# Nanobody substitutions at the surface of ribonuclease VapC

The target is ribonuclease VapC from Actinomycetes: MSPATCDTSVLVPALLSWHQHHAAARAALAGGLTVLPGHVLLETYSVLTRLPAPHRISPSDARTALASLEARPLLLPPERHVHLIGQLARVGLGGGAVYDALVAATALEHEVELLTLDRRAVRAYEVVGAAFRVVQA

The starting nanobody, numbered sequentially rather than by an antibody scheme, is: EVQLVESGGGLVQPGGSLRLSCAASGFTIRKAIMSWVRQAPGKGLEWIGRILPGGYTNYNPSLQSLVTISRDNSKNTLYLQMNSLRAEDTATYYCARRYYVNGKRKVYWGQGTTVTVSS

The two are predicted to dock like this:
Amino acid sequence: MSPATCDTSVLVPALLSWHQHHAAARAALAGGLTVLPGHVLLETYSVLTRLPAPHRISPSDARTALASLEARPLLLPPERHVHLIGQLARVGLGGGAVYDALVAATALEHEVELLTLDRRAVRAYEVVGAAFRVVQA
Amino acid sequence: EVQLVESGGGLVQPGGSLRLSCAASGFTIRKAIMSWVRQAPGKGLEWIGRILPGGYTNYNPSLQSLVTISRDNSKNTLYLQMNSLRAEDTATYYCARRYYVNGKRKVYWGQGTTVTVSS
Repeated sequence: MSPATCDTSVLVPALLSWHQHHAAARAALAGGLTVLPGHVLLETYSVLTRLPAPHRISPSDARTALASLEARPLLLPPERHVHLIGQLARVGLGGGAVYDALVAATALEHEVELLTLDRRAVRAYEVVGAAFRVVQA
Repeated sequence: EVQLVESGGGLVQPGGSLRLSCAASGFTIRKAIMSWVRQAPGKGLEWIGRILPGGYTNYNPSLQSLVTISRDNSKNTLYLQMNSLRAEDTATYYCARRYYVNGKRKVYWGQGTTVTVSS
């Protein structure tokens, strides 16, 4: 069994029935979503609770939506964080891209394919060496 | 085409050391998840360890003090260093590559190289 996971660019649309990419995100996850990087869980919570009115999701509802996924959190081991920083420094990748790299490194550590709708994250994913696939919207 | 060719096996005395090689072609070893696996006669497969893109290594806890995985990217070659060899290390040793095609995980195995540890 080869589980797949996703980043926030797939998970947020999958949870929002009105989102323009909802159908594509749901189709991408049709094979099941059993694992998620811990950072993606937190980032999705942040995004849902910061949506502009009237779409903003309460903290309680965001928690319920994420819990309903029944996805096991994947974590990057402590020692891998320092290794990841070294990897990023060698190629000059910094700033906010570090969080895309964390997501990719977590997927790589657990040998799962990472689904994304966000072409801007692809450079970080390539630098890390994660297996990933860009979902067609 | 993708190929993995192991070498460096043979007869070695107990307590000895041996370095196995896995020559890769058809892909860049630096960008792959590479693993070593062994199979003793009449036994199942035993995972030895892996090296990730970026160079990080993980090992089977029972073997971690005895083995080291490395690679030479300029030669596109993976290595397994084994120390303090014992009769129980007698096995066929395989390198393997993991990757994804269209959401499906694939594993390419090498041919194997046989290590015999005997007095």

All structures and binding outcomes here are computed, not measured, and may be mistaken.

## The CDR loops and their target partners

Step 1. Binder Pro53 rests against target Leu108 and Gly129. Binder Tyr56 lies along Glu79, Arg80 and His83, hydrogen-bonding to Glu79, while binder Arg105 hydrogen-bonds to Ser2. Does the P53Q/Y56Q/R105T variant hold onto the target as well as the start?

Result: No, it is predicted to hold on far less well. No reliable binding pose emerges. Trading two rings for flexible polar chains may cost packing, but the three effects cannot be separated.

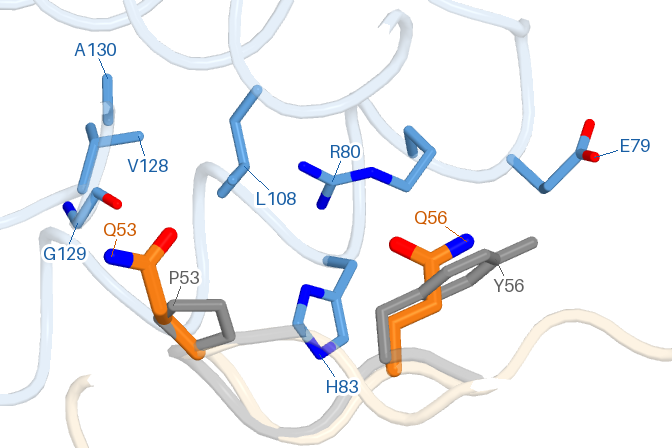
P53Q/Y56Q overlaid on the earlier pose, with old side chains gray, new ones orange and target residues, including Glu79, His83 and Leu108, blue. Dashes in these pictures mark polar contacts in a single prediction; only those that persist from model to model count as bonds in the text.

Step 2. Binder Arg50 forms salt bridges with target Glu109 and Glu111 and hydrogen-bonds to the Glu109 backbone. Binder Arg98 also pairs with Glu111, and Arg105 meets target Ser2. How does R50H/R98H/R105H rate as a modification?

Result: Very harmful, most likely, with no dependable model of the complex. Histidine is shorter than arginine and mostly uncharged, so it probably serves these glutamates poorly.

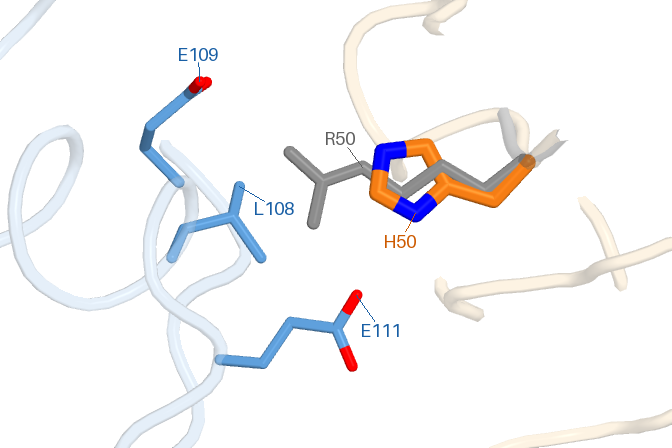
R50H overlaid on the earlier pose, beside target Leu108, Glu109 and Glu111.

Step 3. The backbone of binder Gly54 hydrogen-bonds to target His83, and binder Asn58 grazes Glu109. Binder Tyr100 bonds to the Glu111 backbone and leans on Glu113 and Ala131. Will G54S/N58T/Y100F let the binder engage more strongly?

Result: No, about as strongly in the prediction, so the start remains the current lead. Ser54 only brushes target His83 and Gln87, and Thr58 makes no lasting contact. Phe100 lies across target Glu111, Val112, Glu113 and Ala131, while binder Arg105 picks up a bond to the Glu111 backbone. Gains and losses may cancel.

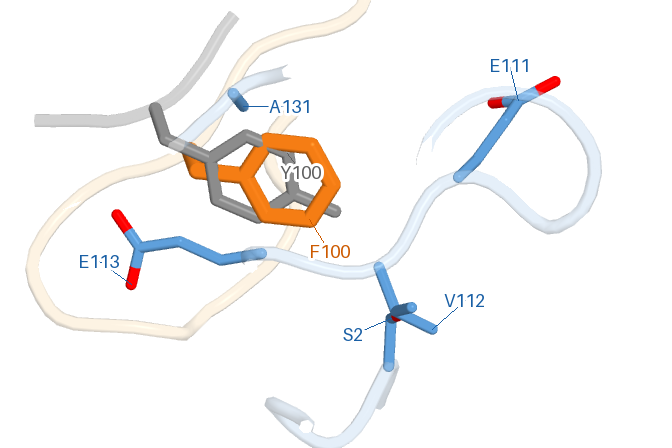
Y100F beside target Glu111, Val112, Glu113 and Ala131.

Step 4. Binder Ile33 nestles against target Leu108 and Glu111, binder Tyr99 has no consistent partner, and Arg105 bonds to target Ser2. How does I33F/Y99F/R105E alter recognition of the target?

Result: Predicted recognition worsens sharply, leaving the binder's placement uncertain. A ring at position 33 may be too bulky, and a new negative charge may be repelled by the target's acidic loop.

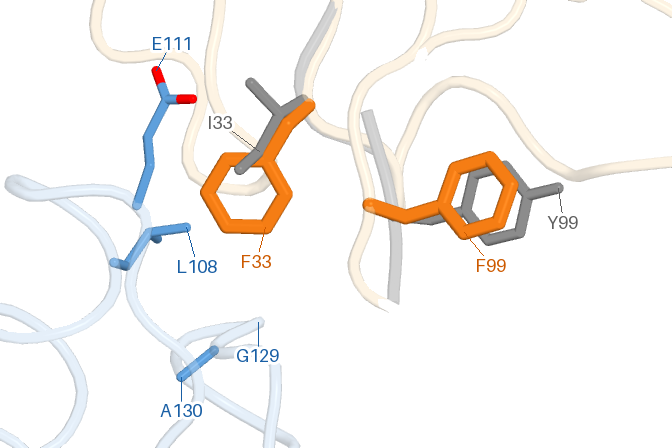
I33F/Y99F overlaid on the earlier pose, near target Leu108, Glu111 and Gly129.

Step 5. Binder Ile33 touches target Leu108 and Glu111, Tyr56 bonds to target Glu79, and Tyr100 bonds to the target backbone at Glu111. Does the I33L/Y56W/Y100Q variant hold on as well as the current lead?

Result: Yes, it is predicted to hold on even better, and it becomes the current lead. Leu33 keeps only target Glu111, and Trp56 covers target Glu79, Arg80 and His83 without the hydrogen bond. Gln100 retains the backbone bond and touches target Glu111 and Ala131. New hydrogen bonds join the binder's Gly103 backbone to Glu113, and binder Arg105 to the His110 and Glu111 backbones. These may explain the gain, though no single substitution can be credited.

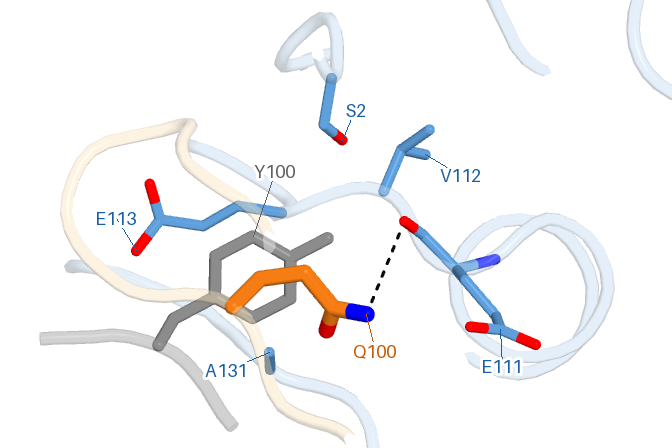
Y100Q beside target Glu111, Glu113 and Ala131.

## The CDR2 turn and the target's acidic patch

Step 6. Binder Gly55 makes only glancing contact with target His83. How does G55Q rate as a change to binding?

Result: Strongly harmful, by prediction, and no convincing pose is found. So light a contact does not explain this. The turn may need a backbone shape that glycine adopts most easily.

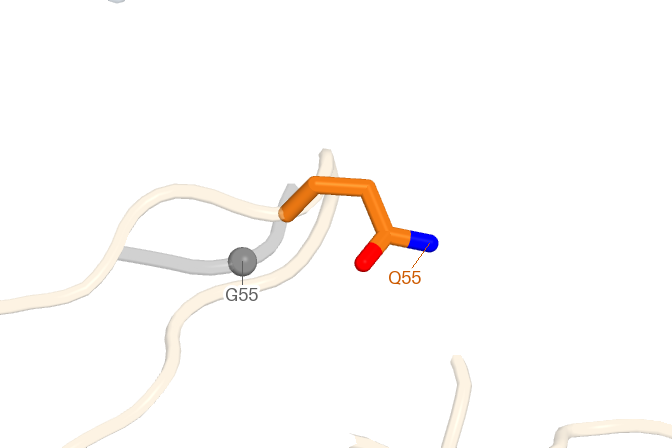
G55Q, with no target residue near enough to be drawn.

Step 7. Binder Leu52 sits against target Leu108, Arg98 pairs with target Glu111, and the Gly103 backbone bonds to target Glu113. Will L52D/R98S/G103I let the binder engage more strongly?

Result: No, it is expected to engage far less strongly, and its contacts cannot be assigned. Aspartate would put a negative charge against a hydrophobic residue near glutamates, while isoleucine could distort CDR3.

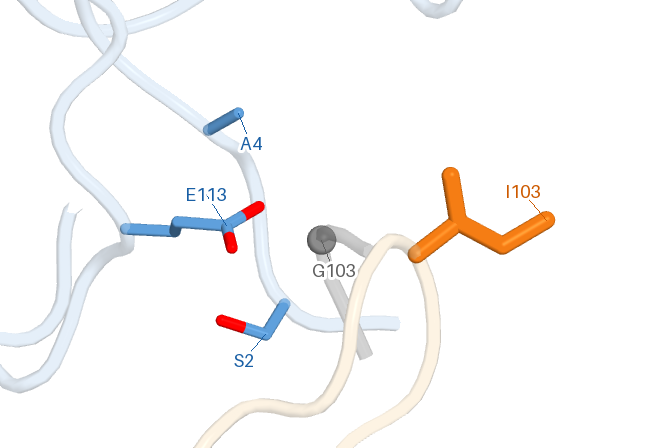
G103I overlaid on the earlier pose, near target Ser2, Ala4 and Glu113.

Step 8. Binder Arg50 bridges target Glu109 and Glu111. How does R50Y alone alter recognition?

Result: Modelled recognition worsens. The binder adopts a different pose, with Tyr50 bonding to the backbone of target Leu29 and touching Ala30 and Gly32. This suggests that the arginine's salt bridges help hold the binder at its original site.

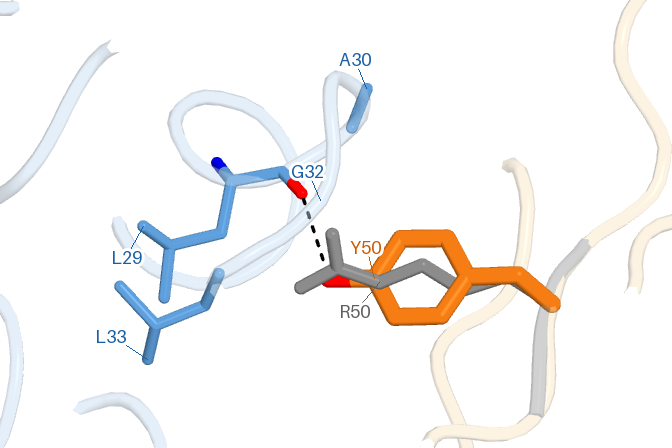
R50Y near target Leu29, Ala30 and Gly32, with the old binder overlaid on the variant's pose.

Step 9. Binder Gln100 bonds to the backbone of target Glu111 and touches that residue and Ala131. Does the Q100F variant hold on as well as before?

Result: Yes, and far better in the prediction, so Q100F is carried forward. Phe100 spreads over target Glu111, Val112, Glu113 and Ala131. Its broad ring probably packs well enough to outweigh losing both the glutamine's hydrogen bond and the one from binder Arg105 to target His110.

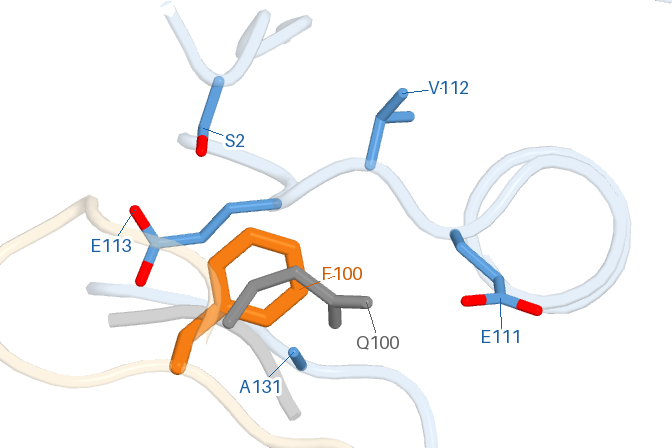
Q100F beside target Glu111, Val112, Glu113 and Ala131.

## Around the target helices bearing His83 and Leu108

Step 10. Binder Leu52 contacts target Leu108, Gly54 bonds to target His83, and Lys104 skims target Ser2. How does L52R/G54P/K104G rate?

Result: Very harmful, most likely, as the modelled binder has no clear seat. Proline restricts the backbone and lacks an amide hydrogen, which may upset the turn, and arginine may suit target Leu108 poorly.

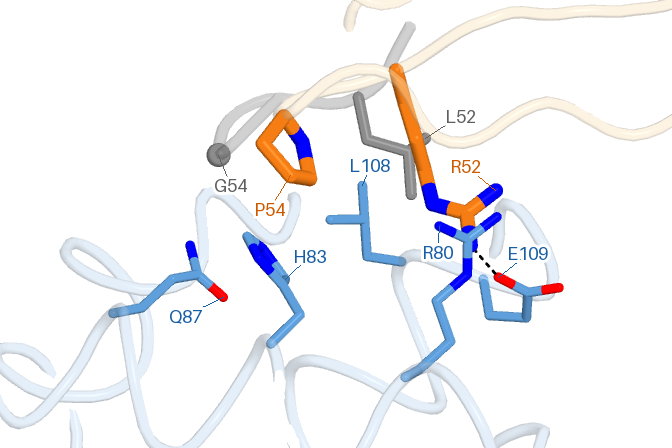
L52R/G54P near target His83, Gln87 and Leu108.

Step 11. Binder Leu33 touches target Glu111, with which binder Arg98 forms a salt bridge. Binder Trp56 covers Glu79, Arg80 and His83. Will L33I/W56Y/R98T let the binder engage more strongly?

Result: Yes, more strongly by prediction, making this the current lead. Ile33 reaches both target Leu108 and Glu111, and Tyr56 rests on target Arg80 and His83. Thr98 scarcely meets target Glu111, and binder Arg105 loses its bond to that residue's backbone. The Arg98 salt bridge thus appears dispensable here. Renewed packing against Leu108 may help, but its share is not isolated.

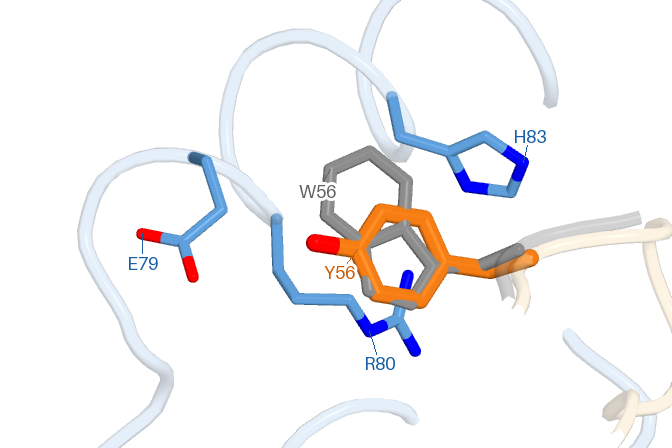
W56Y beside target Glu79, Arg80 and His83.

Step 12. Binder Pro53 fits against target Leu108 and Gly129. How does P53Y alter recognition?

Result: Computed recognition worsens greatly. Tyr53 touches target Val128 and Gly129 but gives up Leu108. The compact proline probably fits this spot better and may also stiffen CDR2.

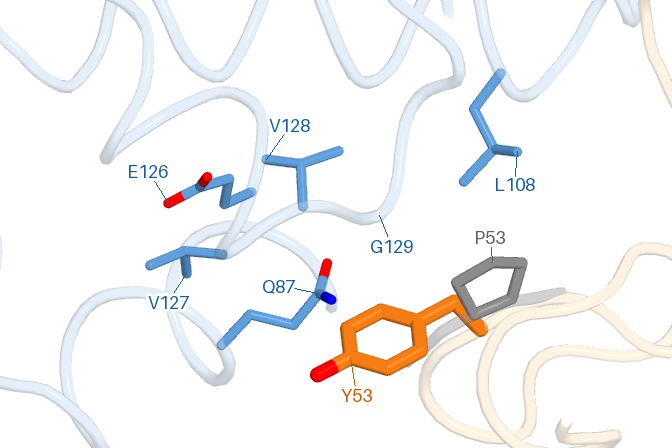
P53Y near target Leu108, Val128 and Gly129.

Step 13. Binder Arg50 still pairs with target Glu109 and Glu111. Does the R50L variant hold on as well as the current lead?

Result: No, its predicted hold is far weaker, without a trustworthy pose. Leucine, like tyrosine earlier, offers the glutamates no positive charge, which again points to the salt bridges as an anchor.

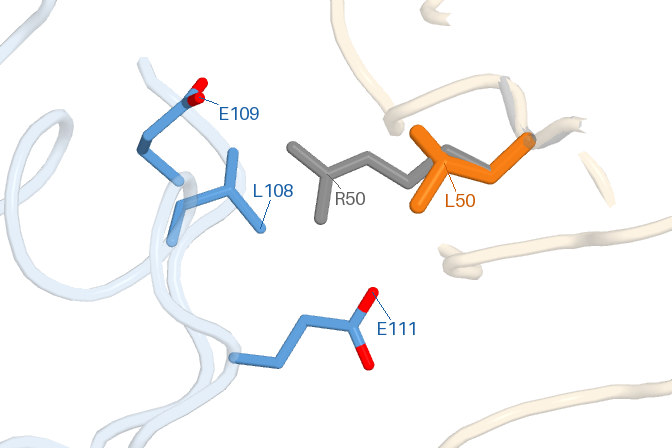
R50L overlaid on the earlier pose, beside target Leu108, Glu109 and Glu111.

Step 14. Binder Gly54 hydrogen-bonds through its backbone to target His83. How does G54S rate on its own?

Result: Harmful, most likely. In the model, Ser54 loses that bond and only grazes target His83, Gln87 and Val128, so even a small side chain may disturb the turn. In step 3, the accompanying substitutions, perhaps Y100F, may have masked this cost.

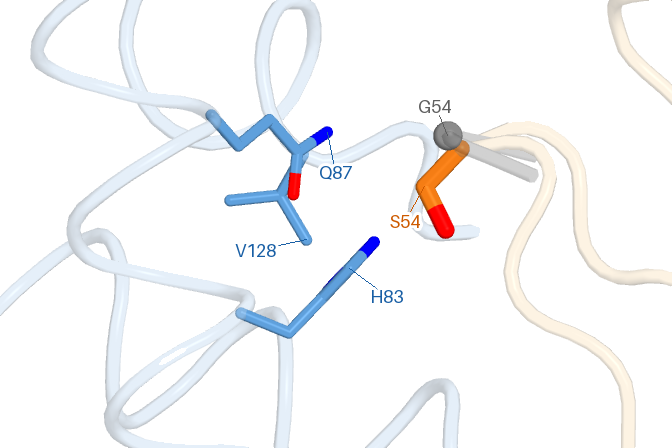
G54S near target His83, Gln87 and Val128.

Step 15. Binder Ile33 and Leu52 both press on target Leu108, Ile33 also meets target Glu111, and Gly54 bonds to target His83. Will I33Y/L52G/G54S let the binder engage more strongly?

Result: No, far less strongly in the prediction, with no settled arrangement. G54S is unfavorable alone, and crowding at position 33 or a gap at position 52 could add to the loss.

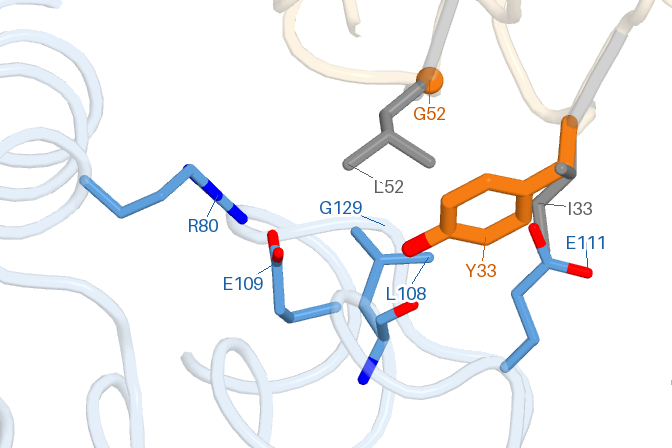
I33Y/L52G overlaid on the earlier pose, near target Leu108, Glu109 and Glu111.

## The whole interface

The best design is the lead from step 11: EVQLVESGGGLVQPGGSLRLSCAASGFTIRKAIMSWVRQAPGKGLEWIGRILPGGYTNYNPSLQSLVTISRDNSKNTLYLQMNSLRAEDTATYYCARTYFVNGKRKVYWGQGTTVTVSS

It differs from the start by R98T/Y100F and is predicted to bind far better, with a confidently modelled interface.

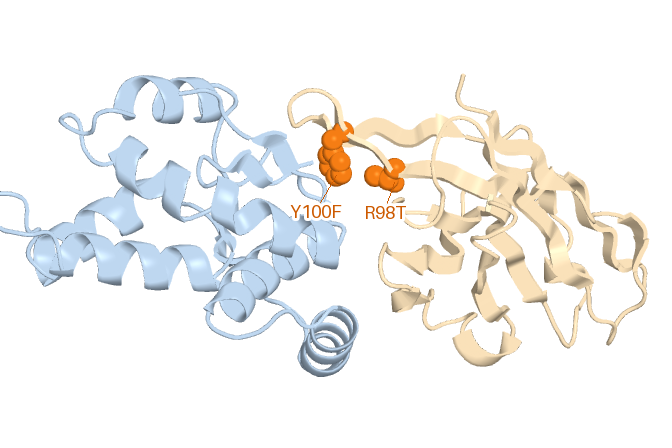
The final complex, with the target pale blue, the binder pale orange and the R98T/Y100F side chains as orange spheres.

What does this target want from a binder? The predictions favor arginine at binder position 50, facing target Glu109 and Glu111, and a nonpolar cluster of Ile33, Leu52 and Pro53 around target Leu108. They favor glycine at binder positions 54 and 55, and phenylalanine at 100 across the target's Glu111 to Glu113 loop and Ala131.

Every lead also has an aromatic ring at position 56 against target Arg80 and His83, and keeps Gly103 and Arg105, though none of these is tested alone. In the best design, the Gly103 backbone bonds to target Glu113, while Arg105 touches target Met1 and forms a salt bridge with Glu111. Binder position 98 need not be charged.

The predictions argue against removing the charge at binder position 50, putting a bulky ring at 53, or adding side chains at 54 and 55. Less certainly, because the evidence comes from combined substitutions, they disfavor aromatics at 33, charged residues or glycine at 52, and an acidic residue at 105.